# Shaping a minibinder against an HNH endonuclease

The target is a bacterial HNH endonuclease.

Target sequence: MAKFRPSAELRRALSEQANGRCEYCQCPEAFSPQIFSVEHVIPQSRGGSDDTQNLAFSCQGCNGFKSIRVDALDPATGKRTTLFHPRLHVWAEHFDWDENGQYIIGLTPIGRVTVALLRLNRDYVVNLRKLLVLAGEHPPT

Starting binder sequence: HMSDAEERARARAFLAAIRRLQRRIRRERNRDSRRRRELAIILAPFYDYLAFAVFSGDEDSWRERRRNFLDFVRRNFQ

Predicted starting complex, target first:
């Protein structure tokens, strides 16, 4: 099986499309002590393609918590629900910020399962958001 | 006591330090994903550290935490 290795050009294009932000948690790469990566939305182990329509710009934390998963149980409905797909869904239709810009609120079943499974409100991203809000760099407009 | 402008300035100073760290990681082209992941885990408590420093309002504590953060960066990216 050939190993997927995105080109620098592909990475740059996806980063620019994402405005330099993780496409799940919206944290900016420029203010994160890590390098974000190009990740499959549907993993190759589940038959996911290498086409750009199955690729997302993601921080290491979100990629790690997502792992090979593509769905989870929605706590509000008890139904198995797909995770947010950056190429098929619009972020603002499934998520919103709380009034202080610190927490992500899941608006839909997709939003709720994604917040929970990818831990979009884990302590260190919330703390980074607090600093970004104080600095006038958050939430994204 | 600390004004909104002072809080903003401190937050921007910490973000500037983080941005320098990020640019150094990118410039060195350290492609070892395990090392990058390990550094992210090690640095995660520093986000809590930064939030505490911003909210404390103590100028000496703020400078000390900024200095400790920059020293940590220097030690781990040498």
């Amino acid at each position: 099986m050939a190993k997927f290795r995105p080109s620098a050009e592909l990475r740059r294009a996806l980063s620019e499309q994402a405005n330099g932000r993780c496409e799940y948690c919206q944290c900016p790469e420029a203010f994160s002590p890590q390098i974000f990566s190009v990740e499959h939305v549907i993993p190759q182990s589940r038959g996911g393609s290498d086409d750009t329509q199955n690729l997302a710009f993601s921080c290491q934390g979100c990629n790690g918590f997502k792992s090979i998963r593509v769905d989870a149980l929605d706590p509000a409905t008890g139904k198995r629900t797909t995770l947010f797909h950056p190429r098929l869904h619009v972020w603002a239709e499934h998520f919103d910020w709380d009034e202080n810009g610190q927490y992500i609120i899941g608006l839909t079943p997709i939003g709720r399962v994604t917040v929970a499974l990818l831990r979009l409100n884990r302590d260190y991203v919330v703390n980074l958001r607090k600093l970004l809000v104080l600095a006038g760099e958050h939430p994204p407009t | 006591h600390m004004s909104d402008a002072e809080e903003r300035a401190r937050a921007r100073a910490f973000l500037a330090a983080i941005r320098r760290l990020q640019r150094r990681i990118r410039r060195e082209r350290n492609r070892d994903s395990r090392r990058r992941r390990e550094l992210a885990i090690i640095l995660a408590p520093f986000y809590d550290y930064l939030a505490f420093a911003v909210f404390s309002g103590d100028e000496d504590s703020w400078r000390e935490r900024r200095r400790n953060f920059l020293d940590f960066v220097r030690r781990n990216f040498q």

All structures and effects on binding here are computed estimates, not measurements.

## The binder's first and second helices

How does Arg12→Lys + Gln22→His + Val54→Ala change the starting binder's predicted affinity? It probably lowers it. Positions 12 and 22 lie in helix 1, and 54 in helix 2. Neither design has a reliable placement on the target, so no contacts explain the drop. The start remains the current lead.

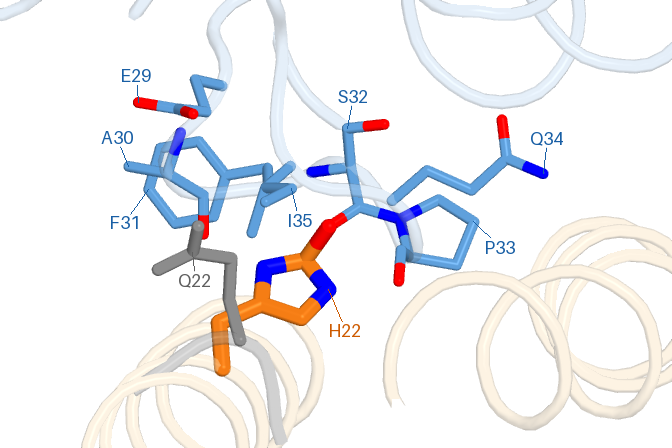
Gln22→His near target Glu29 to Ile35, with the old side chain gray, the new one orange and the target's residues blue. Each close-up shows one of several predicted models, with close polar atoms joined by dashes; a bond that most other predictions lack is treated as absent in the text.

Is predicted binding preserved, improved or reduced following Arg8→Val + Ala11→Gly? Reduced. Again, neither design docks convincingly. Valine and glycine both favor helices less than the residues they replace, so helix 1 may be less stable.

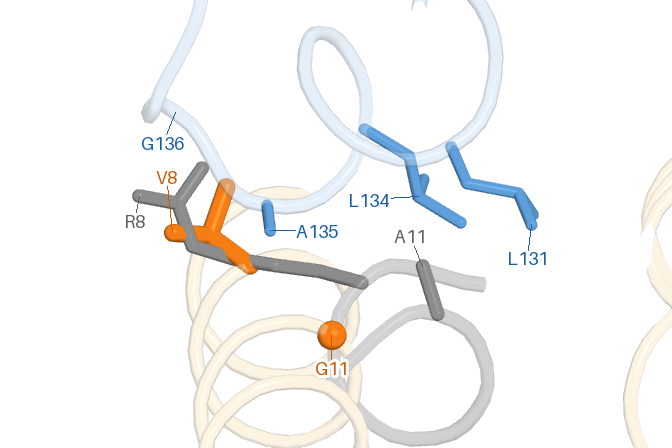
Arg8→Val + Ala11→Gly near target Leu131, Leu134 and Ala135.

What is the expected binding outcome of Ala40→Gly + Ala51→Val + Phe55→Leu? An improvement, and a well-defined complex appears. In helix 2, the backbone of Gly40 hydrogen-bonds to target Gln34. Val51 rests against target Asn127 and Leu131, and Leu55 against target Asn127 and Lys130. Medium-sized aliphatic side chains seem to suit this target helix, though the credit cannot be divided. All three edits carry forward in the current lead.

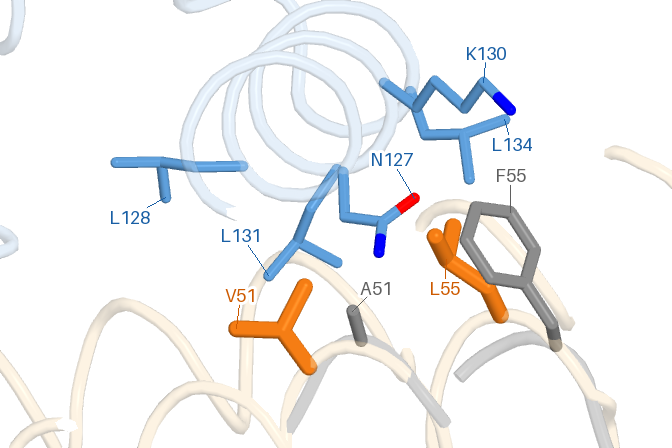
Phe55→Leu + Ala51→Val near target Asn127, Lys130 and Leu131, with the two binders overlaid.

## Around target Phe31 and Ala135

Is Arg12→Lys + Gln22→Asp predicted to favor binding? No, it is strongly unfavorable, and the mutant has no reliable placement. In the current lead, Arg12 hydrogen-bonds to the backbone of target Ala135, and Gln22 to the backbone of target Glu29, Ser32 and Gln34. Aspartate is shorter, lacks glutamine's hydrogen-bond donor and brings negative charge near target Glu29, any of which could hurt.

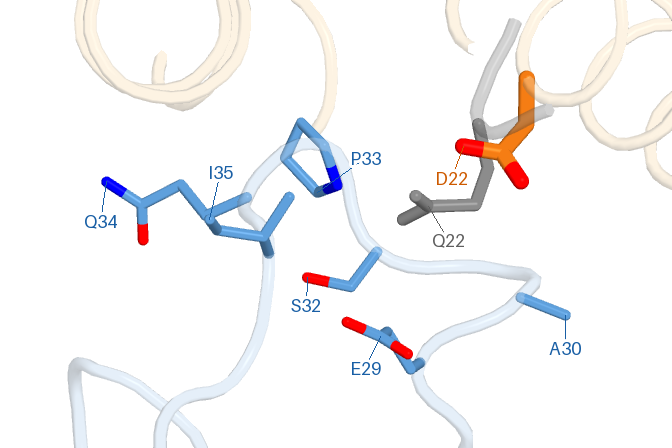
Gln22→Asp near target Glu29, Ser32 and Gln34.

How does Leu15→Met + Arg19→Trp + Val51→His change modelled affinity? It probably lowers it, leaving the docking uncertain. In the current lead, Leu15 nestles among target Phe31, Leu131 and Leu132, Arg19 lies against target Phe31, and Val51 meets target Leu131. A more flexible, a bulkier and a more polar side chain arrive together, and any might disturb this oily patch.

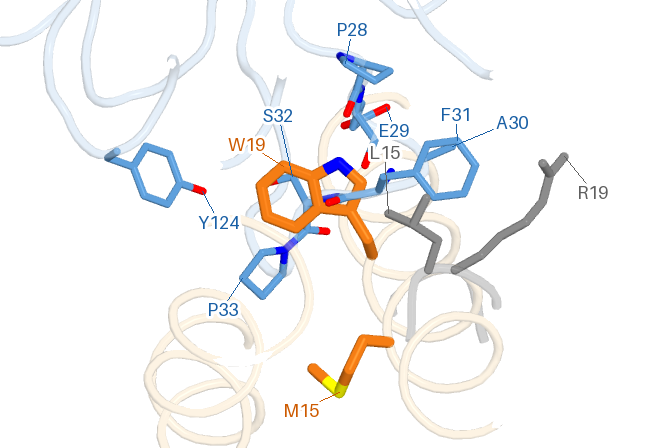
Leu15→Met + Arg19→Trp near target Ala30, Phe31 and Pro33, with the two binders overlaid.

Is computed binding preserved, improved or reduced following Arg19→Ala + Gln22→Glu + Tyr47→Ser? Greatly reduced, with no dependable complex. The current lead's Arg19 touches target Phe31, while Tyr47 bonds to that residue's backbone and contacts target Pro33, Tyr124 and Leu128. Both side chains shrink, but a second acid at position 22 is also suspect, since glutamate cannot donate hydrogen bonds to the target's backbone as Gln22 does.

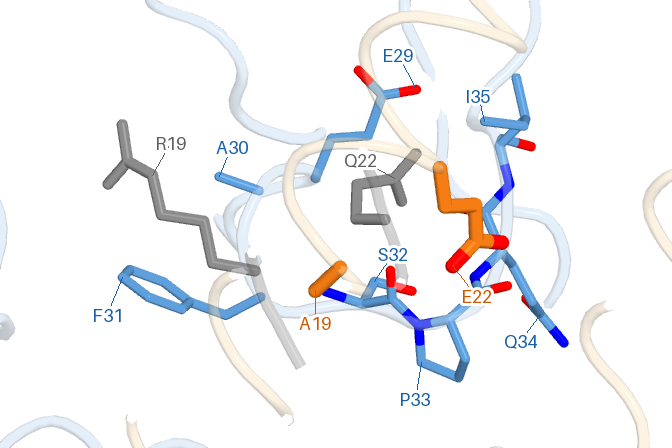
Gln22→Glu + Arg19→Ala near target Glu29 to Ile35, with the two binders overlaid.

## Around target Ile35, Tyr124 and Leu131

What is the predicted binding outcome of Arg26→Ala + Ala44→Glu? An improvement. Binder Arg26 forms a salt bridge with target Glu29 but sits near the like charge of target Arg11. Ala26 gives up both and keeps the contact with target Ile35. Binder Ala44 only grazes the target, whereas Glu44 pairs with target Arg122 and leans on target Tyr124.

Elsewhere, binder Leu55 gains contact with target Leu131 and binder Phe69 with target Pro33, while binder Gln22 loses two hydrogen bonds. Better charge matching plausibly outweighs the losses. Both edits join the current lead.

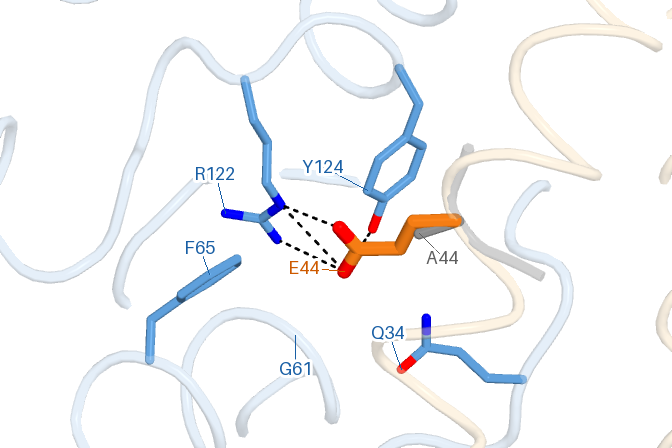
Ala44→Glu near target Arg122 and Tyr124, with the two binders overlaid.

Is Glu7→Ile + Leu15→Met expected to favor binding? No, it is strongly unfavorable, and the placement becomes unreliable. In the current lead, Glu7 touches target Leu134, and Leu15 sits among target Phe31, Leu131 and Leu132. Both mutants with Met15 fare poorly, suggesting that leucine's branched shape matters, though neither isolates the edit.

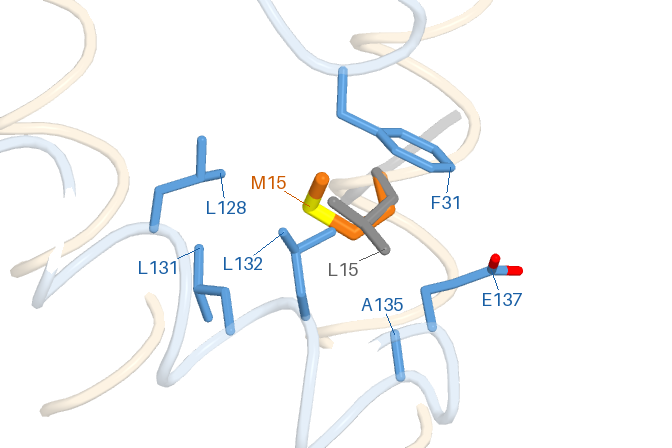
Leu15→Met near target Phe31, Leu131 and Leu132.

How does Tyr47→Ser + Val54→Ala change predicted affinity? It probably raises it greatly. Binder Ser47 loses tyrosine's hydrogen bond to target Phe31 and its contact with target Leu128, but still meets target Pro33 and Tyr124. Binder Ala54 sits against target Leu131, which valine only brushes. New contacts join binder Arg19, Gln22 and Val51 to target Ala30, Pro33 and Leu128, respectively.

Smaller side chains may let the helices settle closer. Each edit appears in an earlier losing mutant, so a combination's fate need not apply to its parts. Both enter the current lead.

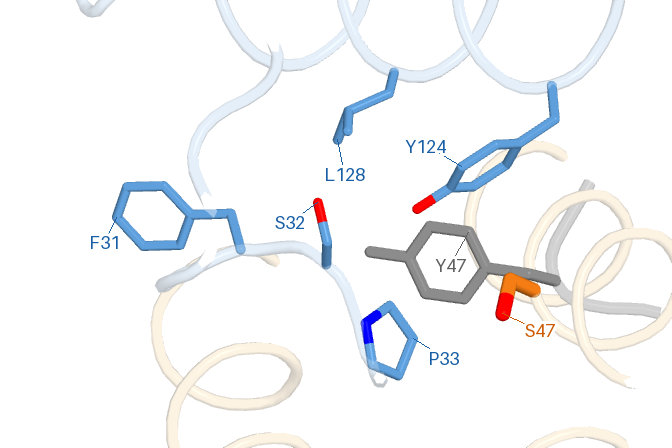
Tyr47→Ser near target Phe31, Pro33, Tyr124 and Leu128.

Is modelled binding preserved, improved or reduced following Ala11→Tyr + Ala26→Ile + Arg37→His? Sharply reduced, with no clear docking. The current lead's Ala11 fits against target Leu134 and Ala135, where a tyrosine ring may lack room, and Ala26 skims target Ile35. Histidine, shorter and mostly uncharged, is also unlikely to keep binder Arg37's salt bridge with target Glu39.

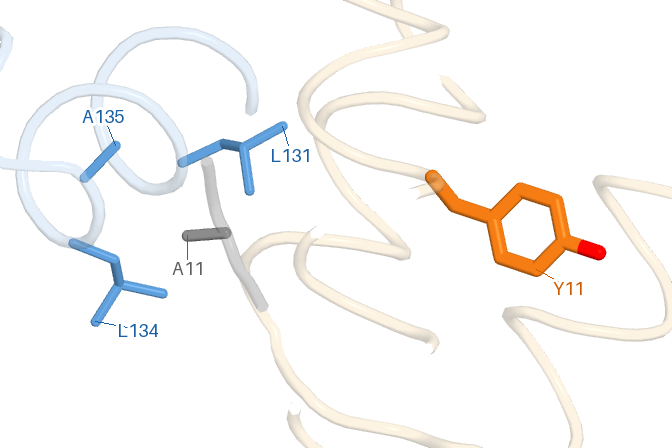
Ala11→Tyr near target Leu131, Leu134 and Ala135, with the two binders overlaid.

What is the computed binding outcome of Arg36→Met + Glu44→Ala? A large reduction, and the complex is no longer well defined. Binder Arg36 lies against target Ile35, and binder Glu44 pairs with target Arg122, a salt bridge alanine cannot make. That supports a role for Glu44, although an earlier lead docks with Ala44 and Met36 may share the blame.

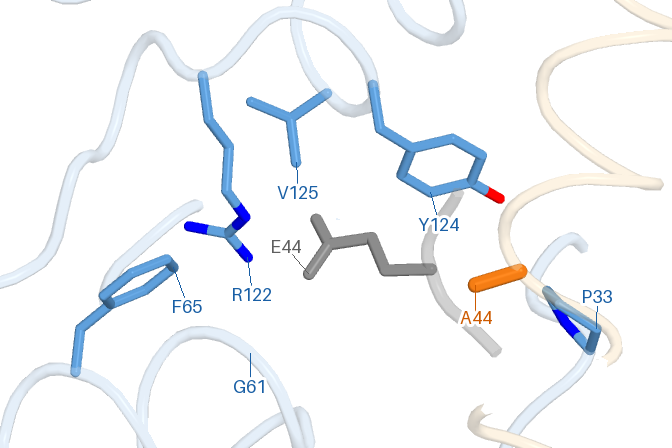
Glu44→Ala near target Arg122 and Tyr124.

## The binder's helices and connecting loop

Is Arg8→Lys + Gln22→His + Arg29→Ala predicted to favor binding? It is roughly neutral. Binder Lys8 keeps arginine's contact with target Ala135 but not its hydrogen bond. Binder His22 bonds to the backbone of target Phe31, replacing glutamine's bond to target Gln34, so another donor seems acceptable here. In the binder's loop, Arg29 has no steady partner and Ala29 only grazes target Gln34. The current lead stays.

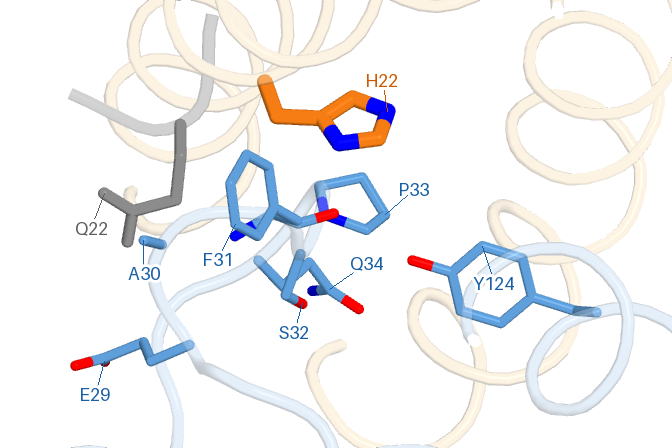
Gln22→His near target Phe31, Ser32, Pro33 and Gln34.

How does Arg8→Lys + Arg19→Gly + Asn30→Arg change expected affinity? It probably leaves it about the same. Binder Lys8 again touches target Ala135 without a hydrogen bond. Binder Gly19 loses most of arginine's contact with target Ala30 and Phe31, and binder position 30 has no lasting contact either way. Arg19 therefore looks dispensable in the current lead, which is kept.

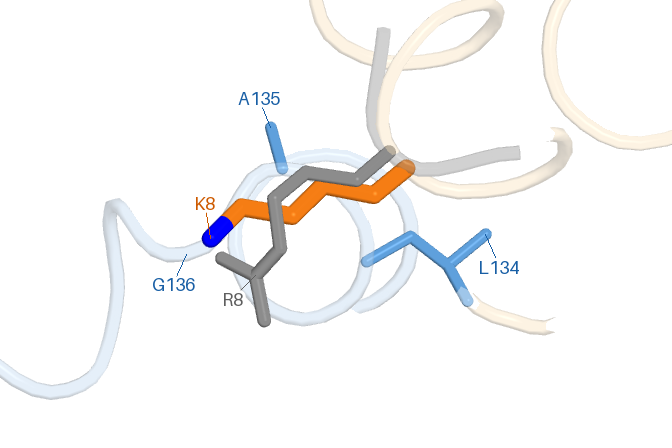
Arg8→Lys near target Leu134, Ala135 and Gly136.

Is predicted binding preserved, improved or reduced following Leu15→Glu + Ala26→Gln + Gly40→Glu? Greatly reduced, with no trustworthy placement. The current lead's Leu15 is surrounded by target Phe31, Leu131, Leu132 and Ala135, and burying a charge there is probably costly. Binder Ala26 and Gly40 only brush target Ile35 and Gln60, respectively, but longer replacements could add crowding.

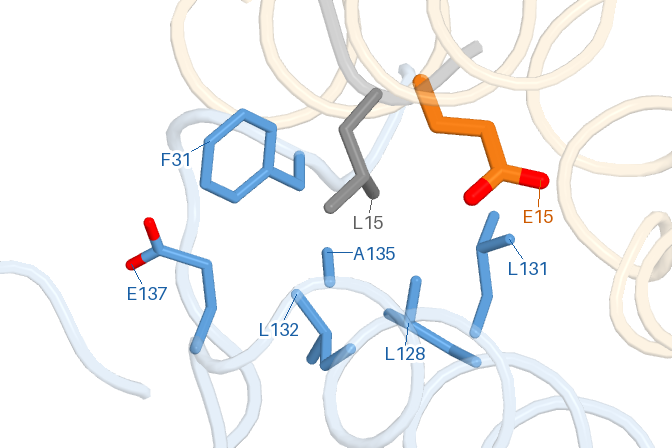
Leu15→Glu near target Phe31, Leu131, Leu132 and Ala135, with the two binders overlaid.

What is the modelled binding outcome of Arg8→Ser + Ala26→Leu? A large reduction, although the mutant still docks. Binder Ser8 bonds to the backbone of target Leu134 in place of arginine's bond and contact with target Ala135, and binder Arg12 also loses its bond to that alanine. Binder Leu26 makes fuller contact with target Ile35. The end of helix 1 may be less well anchored, but these contacts do not fully explain so large a drop.

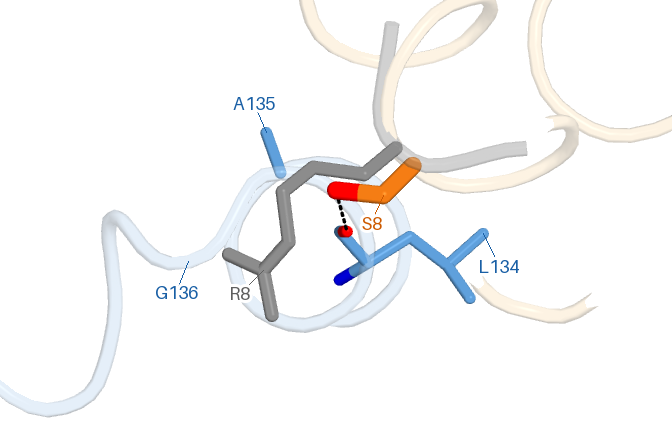
Arg8→Ser near target Leu134, Ala135 and Gly136.

Is Glu44→Asn + Val51→Tyr + Leu55→Tyr expected to favor binding? No, it is strongly unfavorable, and the docking becomes uncertain. Neutral asparagine cannot keep binder Glu44's salt bridge with target Arg122. The current lead's Val51 and Leu55 lie along target Asn127 and Leu131, where two aromatic rings could push the helices apart.

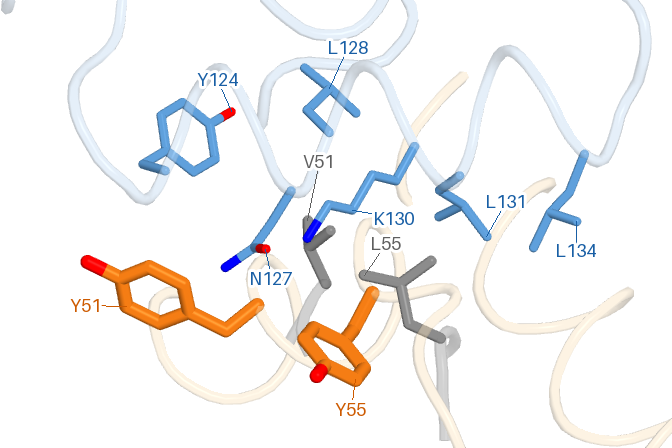
Val51→Tyr + Leu55→Tyr near target Asn127, Leu128, Lys130 and Leu131, with the two binders overlaid.

How does Gln22→His + Asn30→Arg change computed affinity? It probably has little effect. Binder His22 bonds to the backbone of target Phe31 and Ser32, replacing glutamine's bond to target Gln34, while binder position 30 stays unengaged. Other contacts are traded: binder Leu43 gains target Pro33, for example, as binder Ile25 and Phe69 lose it. The current lead stands.

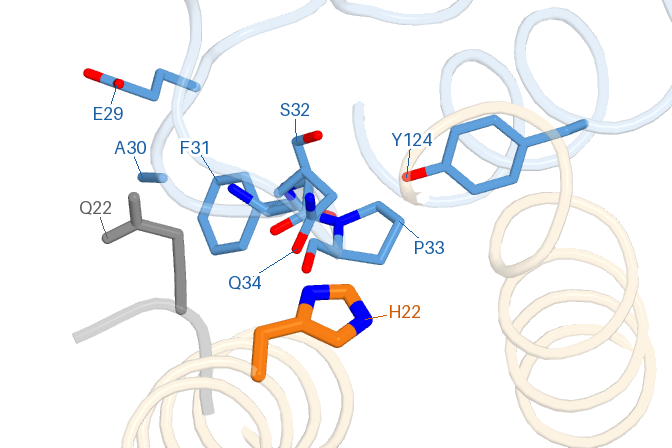
Gln22→His near target Phe31, Ser32 and Pro33.

Is predicted binding preserved, improved or reduced following Arg8→Lys + Asp32→Asn? Preserved. Binder Lys8 retains contact with target Ala135, suggesting that a long side chain matters more than arginine's hydrogen bond. Position 32, in the binder's loop, has no steady target contact before or after. Neither edit is adopted.

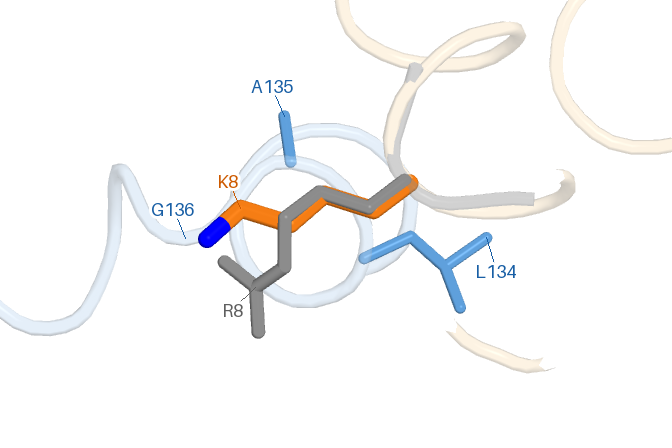
Arg8→Lys near target Leu134, Ala135 and Gly136.

## What this target wants from a binder

The best design carries Arg26→Ala + Ala40→Gly + Ala44→Glu + Tyr47→Ser + Ala51→Val + Val54→Ala + Phe55→Leu. It is predicted to bind far better than the start, with a confidently modelled interface.

Final binder sequence: HMSDAEERARARAFLAAIRRLQRRIARERNRDSRRRRELGIILEPFSDYLVFAALSGDEDSWRERRRNFLDFVRRNFQ

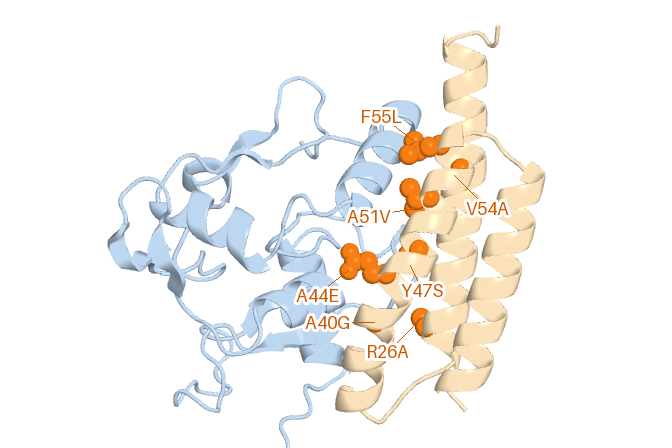
The whole final complex, with the target pale blue, the binder pale orange and side chains that differ from the start as orange spheres.

The predictions favor a compact hydrophobic center. Binder Leu15 fills the patch around target Phe31, Leu131 and Leu132, while binder Val51 and Leu55 line the target helix at Asn127 and Leu131. Small binder residues seem to allow a close approach: Ala11 by target Ala135, Ser47 by target Pro33 and Tyr124, and Ala54 by target Leu131. Binder Ile18, Leu21, Ile25 and Phe69 also gather around target Pro33.

Around that center, they favor a neutral hydrogen-bond donor, glutamine or histidine, at binder position 22 for the target's loop backbone. Binder Glu44 and Arg37 complement target Arg122 and Glu39, respectively, and long basic residues at binder positions 8 and 12 reach target Ala135. Binder position 19 and loop positions 29, 30 and 32 tolerate some change.

Most edits are tested in groups, so the cautions are inferences. In the binder, the predictions argue against acids at 22, methionine or charge at 15, serine at 8, rings at 11, 51 and 55, enlarging Ala26 or Gly40, and removing the charge at 37 or 44.